The target is programmed cell death protein 5-like from Hydra vulgaris. The site is mostly helical and takes in two stretches of its chain: a charged helix near the N-terminus, and a central segment that mixes polar and hydrophobic side chains. The starting design is a helical minibinder of 93 residues.

Target sequence: MADDPELEAIRAQRLAQMQSQVPNGDQQQQEAMKRELEMKNAMLTQLLDQGARARLNSIALVKPEKAKMVENMIIQMARTGQISGKLNEQSLVNILERINQQMTKESKVVINRRRYSIDSDND

Starting binder: SNEMVRLAKAAARLAKERAKSPPSPLAVLKDIAEYIRILLKMFGGGDKKSSKKTLRTITRIFADYFKGEVKQMINNLKNDDELFDDFYDYLMN

Folding the sequences together gives this model.
């Protein structure tokens, strides 16, 4: 009879979720944040292929500050026309390298739609 | 152990049921991570190496219950050494 271990795991997880969902009454600000998040997610879905999205979300779980930097950089690149198509996972890795080194200069970002051909043509 | 695997499968099944109407893929991943944290604290060894081995097993079991983008997210945490170390630190802190 092993019913209790499963039930205990379920109950512990549910209690943790219930405690984290206690409402605070900031409904108007929560709606604005939700709408902003939905817009950002919609933009990122258009700017990233599935592999890039999956990697970014994995990073967002464990290092949310780094993920925010990457997201903001991608959105800025889209605003300035530096993205033509969807970024793949390798392009995301290149952006992460850029963030690790510095954010203040005009480093090249490899943005292409090529089918895994190695290509040094950026600008 | 057999008990760890059985409970991890049960938890993964519950996580999958909760993912049927997700607000976002990241929200699903956060929910999965909380199930994994519970299991890791129950079955993790006394040392980091043993706990990381347990974590890799639990995470592999969870990946089998998902498809598409969610499965890719879980596999990234399992297979990428840097992300895996970050994932372990995230769960233990």
């Amino acid at each position: 009879m092993a019913d209790d271990p499963e039930l205990e795991a379920i109950r512990a997880q549910r209690l943790a979720q219930m405690q984290s969902q206690v409402p605070n009454g900031d409904q108007q600000q929560q709606e604005a944040m939700k709408r902003e998040l939905e817009m950002k997610n919609a933009m990122l879905t258009q700017l990233l292929d599935q592999g890039a999205r999956a990697r970014l979300n994995s990073i967002a779980l464990v290092k949310p500050e780094k993920a925010k930097m990457v997201e903001n950089m991608i959105i800025q690149m889209a605003r300035t026309g530096q993205i033509s198509g969807k970024l793949n996972e390798q392009s995301l890795v290149n952006i992460l390298e850029r963030i690790n080194q510095q954010m203040t200069k005009e480093s090249k970002v490899v943005i292409n739609r090529r089918r895994y051909s190695i290509d040094s043509d950026n600008d | 152990s057999n008990e760890m695997v059985r409970l991890a499968k049960a938890a993964a099944r519950l996580a999958k049921e909760r993912a049927k109407s997700p607000p976002s893929p990241l929200a699903v991943l956060k929910d999965i991570a909380e199930y994994i944290r519970i299991l890791l604290k129950m079955f993790g060894g006394g040392d980091k190496k043993s706990s990381k081995k347990t974590l890799r097993t639990i995470t592999r079991i969870f990946a089998d219950y998902f498809k598409g983008e969610v499965k890719q997210m879980i596999n990234n945490l399992k297979n990428d050494d840097e992300l895996f170390d970050d994932f372990y630190d995230y769960l233990m802190n």

At the outset, the binder's first two helices reach E6 and Q13 on the target's N-terminal helix, while its second, fourth and fifth helices cover the central segment from Q50 to K63. Every structure here is computed, and every verdict comes from predicted interface quality, with no affinity measured. Each step edits the baseline, meaning the best design so far.

Step 1 is A10L+E34G, and the thing to know is that it greatly strengthens the predicted interaction. Neither binder position had a steady contact before. Now L10, on the first helix, rests against the target's L7, and G34, on the second, grazes the target's R14 and Q17, although the binder's L7 loses touch with the target's E6. Leucine supplies hydrophobic surface and glycine may make room for a closer approach, but their contributions can't be separated. Both edits enter the baseline.

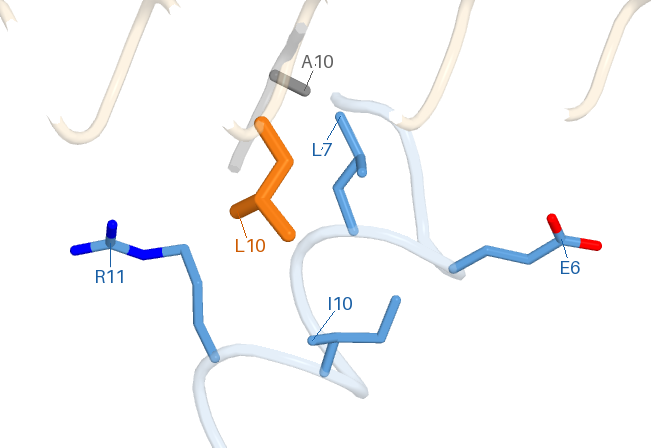
A10L beside the target's E6, L7, I10 and R11, with the old side chain in gray, the new one in orange and target residues in blue. Here and below, any dashes link polar atoms that lie close in one sampled model; the text follows the consensus of the predictions, so the two can differ.

In step 2, the I38H+N76Y variant's predicted engagement with the target fades. The binder's I38 lay against the target's Q13 and R14, and the more polar histidine holds neither. On the fourth helix, N76 touched the target's R55. Tyrosine keeps that contact, reaches A54 and hydrogen bonds to E89 and the backbone of G51. The pose shifts, however, and the new contacts apparently don't make up for what is disturbed. The baseline stays.

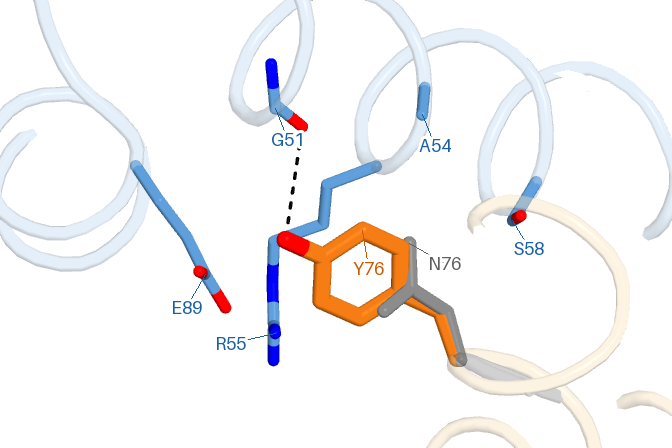
N76Y with the target's G51, A54, R55, S58 and E89, the old binder laid onto the new pose.

Step 3 brings R13E+M73S, and modelled binding deteriorates sharply. The binder's R13 formed a salt bridge with the target's E8 while sitting close to the like-charged R11, and glutamate engages neither. On the fourth helix, S73 keeps methionine's backbone hydrogen bond to the target's S58 and adds a bond to the backbone of A54, but no longer reaches N57. The missing salt bridge, the smaller side chain or both could be responsible. The pair is dropped.

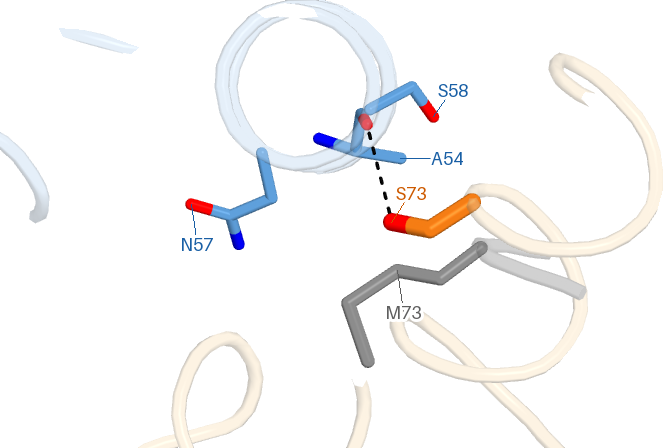
M73S alongside the target's A54, N57 and S58.

Step 4's R6E+E69N variant is predicted to perform far worse than the baseline. The binder's R6 paired with the target's acidic D4 and E6, which a glutamate would tend to repel. Its E69, on the fourth helix, had a salt bridge to the target's R53, a hydrogen bond to N57 and contact with Q50 and A54. The shorter, neutral asparagine only brushes those last two. With charge pairing lost at both ends of the site, the pose moves, and neither edit is kept.

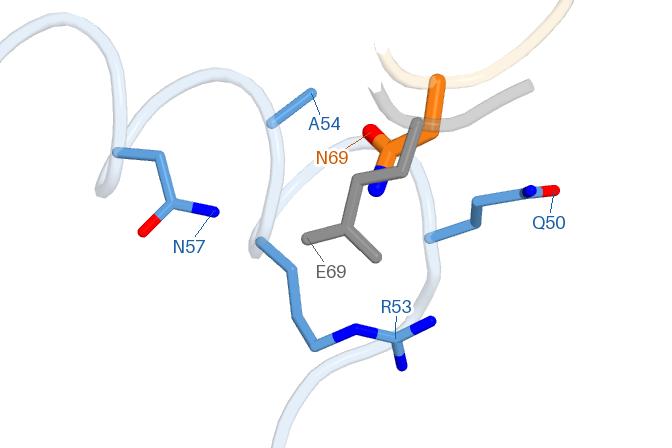
E69N facing the target's Q50, R53, A54 and N57.

Introduce L29V+E69L in step 5 and what you get is a steep decline in predicted binding. The variant can't be placed on the target with confidence, so its contacts are unknown. In the baseline, the binder's L29 leans on the target's L61 from the second helix, and valine has less reach. Leucine at binder position 69 has no charge to offer the target's R53. Either could matter, and both are discarded.

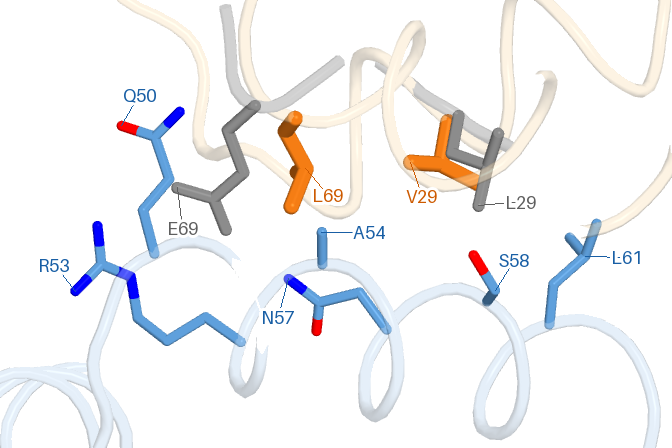
E69L and L29V laid onto the earlier design's pose, with the target's Q50, R53, A54, N57, S58 and L61.

Step 6 is K9R+Q72D, which substantially weakens the predicted interaction. The binder's K9 lay along the target's L7, a contact arginine doesn't maintain despite having the same charge. On the fourth helix, D72 still hydrogen bonds to the target's Q50 but lacks glutamine's broader contact with it. These modest changes don't fully explain so large a drop. The baseline is unchanged.

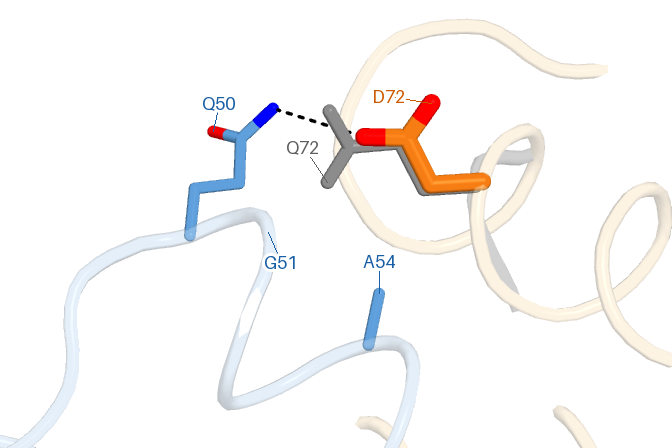
Q72D near the target's Q50, G51 and A54.

With A11V+L14E in step 7, modelled engagement intensifies. Both positions are on the binder's first helix. A11 had no steady contact, whereas V11 meets the target's I10. L14 only skimmed the target's R11, whereas E14 lies against it and forms a salt bridge. The binder's L7 also picks up the target's E6 and I10, though its R18 now sits near the like-charged R14. Matching hydrophobe to hydrophobe and acid to base plausibly explains the gain, and both edits carry forward.

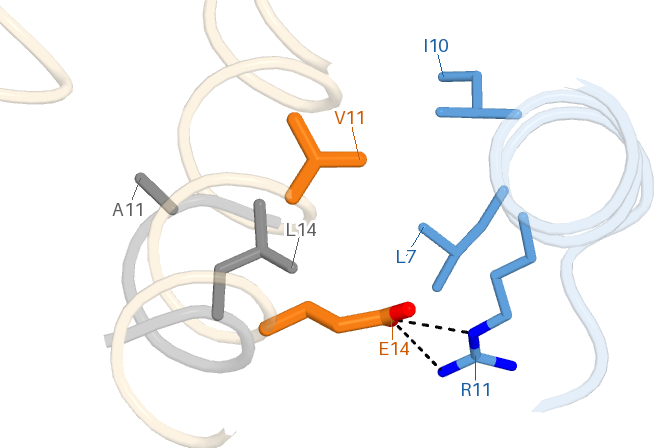
L14E and A11V with the target's L7, I10 and R11.

After E69K+N76S in step 8, predicted binding falls off badly, and no reliable pose emerges. Lysine puts a positive charge where the binder's E69 paired with the target's R53, and serine shortens the side chain that touched the target's R55. All three replacements of E69 remove its acid and fare poorly, which suggests the salt bridge matters, though each came with a second edit. The pair is set aside.

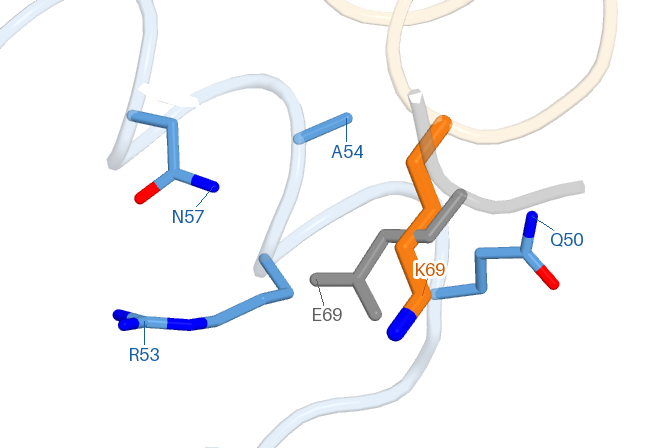
E69K opposite the target's Q50, R53, A54 and N57.

In step 9, the K30R+I38V variant does far worse than the baseline in the prediction. On the binder's second helix, R30 makes fuller contact with the target's L61 than lysine did. But I38 was nestled among the target's I10, Q13, R14 and Q17, and valine, just one carbon smaller, holds none of them. Several first-helix contacts go too. Together with the histidine result, this hints that the spot suits isoleucine's size and shape. Neither edit stays.

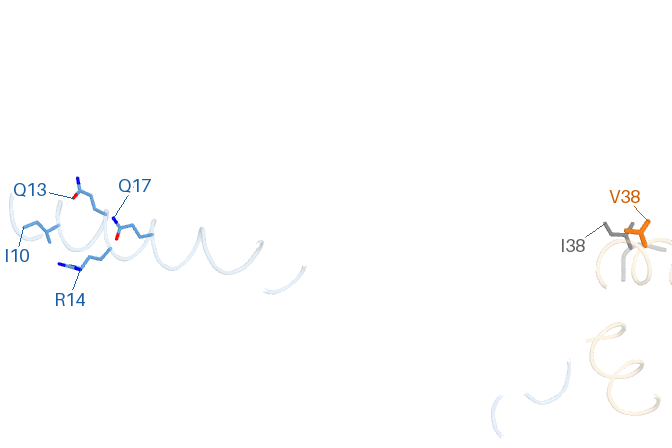
I38V beside the target's I10, Q13, R14 and Q17.

The thing to know about step 10, E14S+L39Y, is that it weakens the predicted interaction. Serine gives up the binder's salt bridge to the target's R11. On the second helix, L39 just touched the target's I10, and the bulkier tyrosine finds no steady partner. The pose shifts and the binder's R6 loses the target's D4 and E6, so the first helix seems to have loosened. The baseline holds.

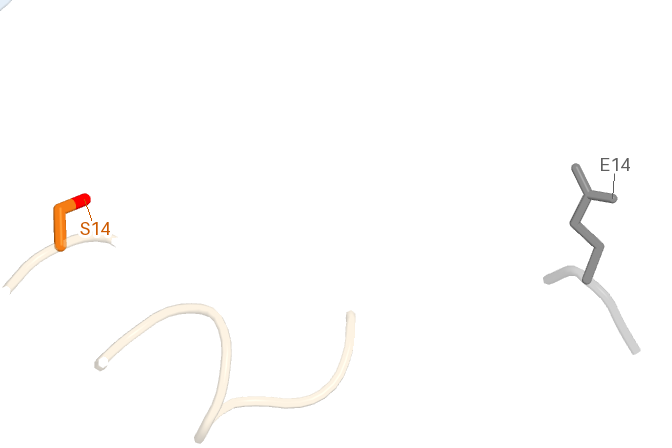
E14S with the old binder laid onto the new pose, where no target residue is close enough to draw.

In step 11, the V11L+E14L variant's computed engagement fades markedly. The binder's V11 touched the target's I10 and its E14 paired with R11, but neither leucine makes a steady contact. The binder's R6 again loses its salt bridges. Leucine may be too large at position 11, and it can't supply an acid at 14. Both edits are dropped.

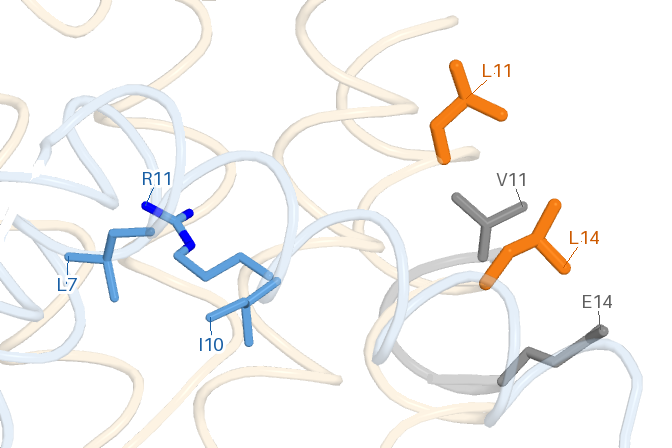
E14L and V11L near the target's L7, I10 and R11.

Step 12 makes L26F+Y35H on the binder's second helix, and predicted binding deteriorates a great deal. F26 keeps leucine's contacts with the target's N57 and A60 and adds L61. Y35, however, lay across the target's I10 and R14, and the smaller histidine ring holds neither. The salt bridges from the binder's R6 disappear as well. Losing the tyrosine is the more visible explanation, though phenylalanine isn't tested alone. The baseline remains.

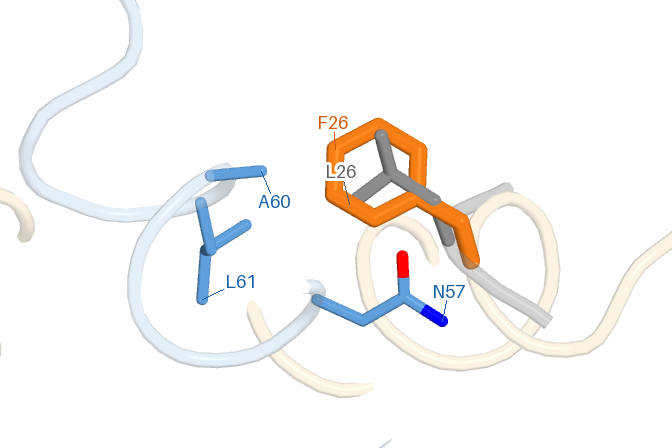
L26F against the target's N57, A60 and L61.

Step 13's M42K+I58L variant is predicted to outperform the baseline. The binder's M42, on the second helix, touched the target's I10, and lysine instead forms a salt bridge with the target's E6. The binder's R6 lets go of that glutamate and V11 loses I10, while its L7 gains contact with the target's L7. Position 58, on the binder's third helix, has no steady target contact before or after. The new charge pair is a plausible cause, but an indirect effect of L58 can't be excluded. Both join the baseline.

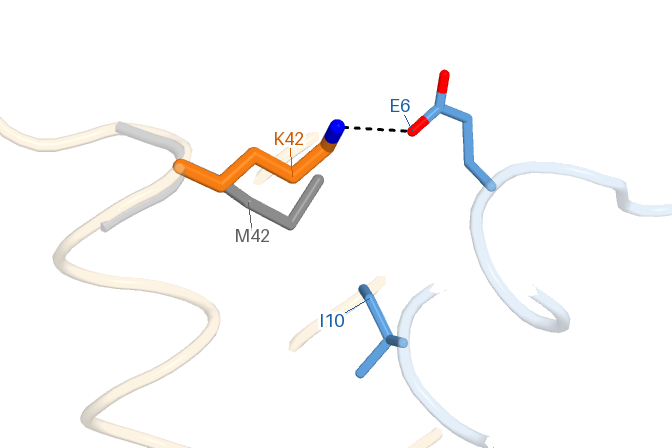
M42K with the target's E6 and I10.

Introduce L29A+D86T in step 14 and the result is a decline in modelled binding. Alanine scarcely reaches the target's L61, which the binder's L29 covered. On the fifth helix, T86 touches the target's V62 and K63 as aspartate did, but without a negative charge. The binder's E82 gains a salt bridge to K63 and its E69 a hydrogen bond to N57, yet these apparently don't compensate. Thinner cover over L61 may be the cost, and the pair is not kept.

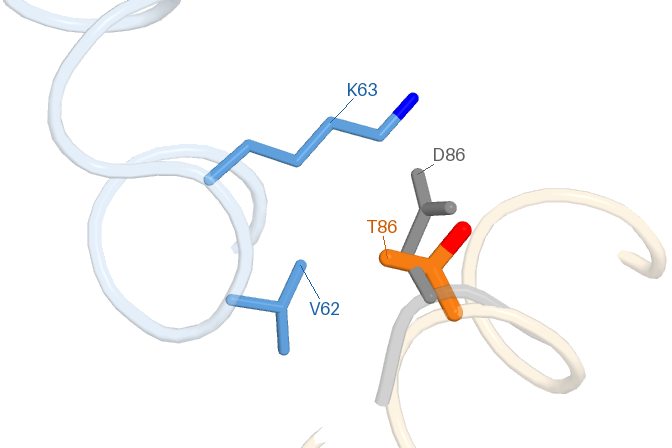
D86T next to the target's V62 and K63.

Step 15, E3K+D31E, weakens the predicted interaction. At the start of the binder's first helix, lysine turns a glancing contact with the target's E6 into a salt bridge. On the second helix, though, D31 had a salt bridge to the target's R14, and the longer glutamate merely grazes it. The binder's E14 and L26 also lose some contact. Reach may matter as much as charge here. The baseline stands.

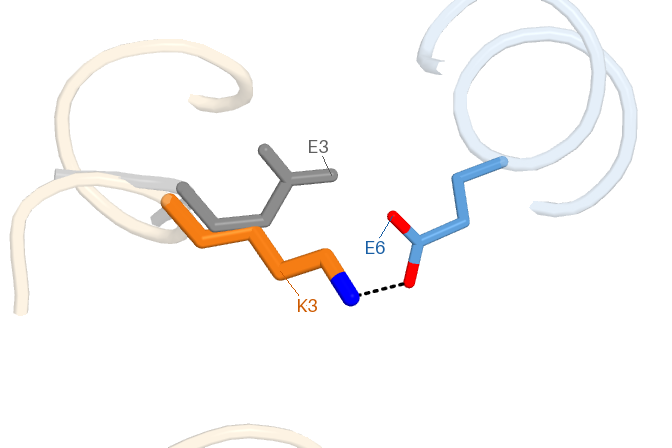
E3K beside the target's E6.

In step 16, the E14D+R18Q variant's predicted engagement fades. The binder's D14 keeps the salt bridge to the target's R11 but no longer lies along its side chain. Q18 removes a positive charge near the target's R14 and makes no steady contact. Elsewhere some contacts form, while the binder's L7 and L10 both lose the target's L7. The shorter acid may seat the first helix less well, and relieving the repulsion doesn't rescue it. Both edits are left behind.

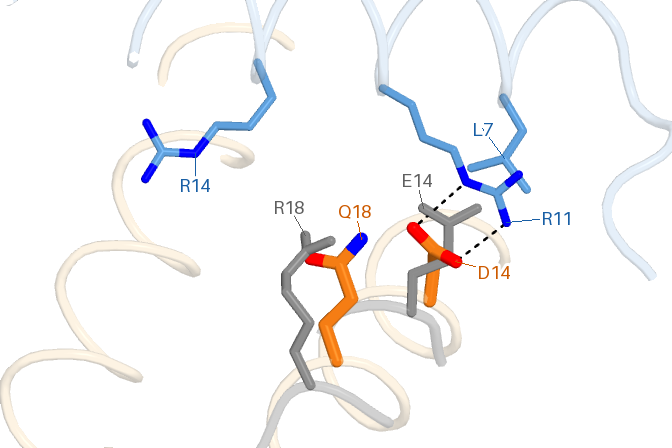
E14D and R18Q with the target's L7, R11 and R14.

The best design overall is the one from step 13, carrying A10L+A11V+L14E+E34G+M42K+I58L. It is predicted to bind far better than the start, and its interface is modelled with confidence.

Final binder: SNEMVRLAKLVAREAKERAKSPPSPLAVLKDIAGYIRILLKKFGGGDKKSSKKTLRTLTRIFADYFKGEVKQMINNLKNDDELFDDFYDYLMN

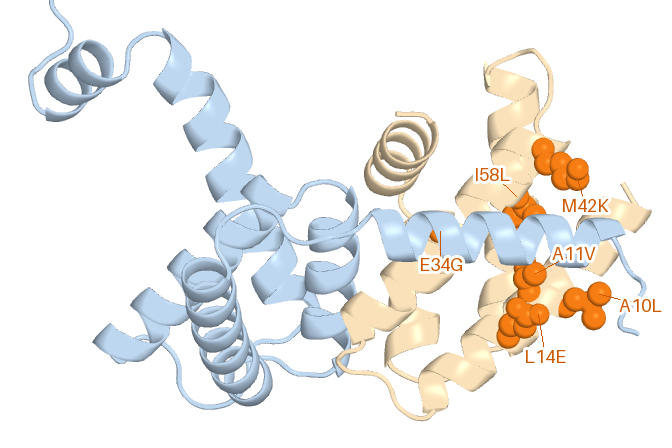
The whole final complex, with the target in pale blue, the binder in pale orange and side chains that differ from the start as orange spheres.

The predictions favor a binder that grips both stretches of the site, with the caveat that every edit was tested in a pair. On the target's N-terminal helix, they favor leucines at binder positions 7 and 10 against the target's L7, with tyrosine at 35 and isoleucine at 38 over I10 and R14. Valine at 11 and glycine at 34 belong to the same arrangement. Around these contacts go complementary charges: the binder's R6 for the target's D4, K42 for E6, E14 for R11 and D31 for R14.

On the central segment, the predictions favor an acid at binder position 69 for the target's R53, glutamine at 72 for Q50 and methionine at 73 across A54 and N57. The binder's L26, L29, F87 and Y90 give the target's L61 hydrophobic cover, and D80 pairs with R55, although positions 80, 87 and 90 were never varied. The things to avoid are removing or reversing paired charges, shrinking well-seated side chains, and assuming that a conservative swap or an extra hydrogen bond will be harmless.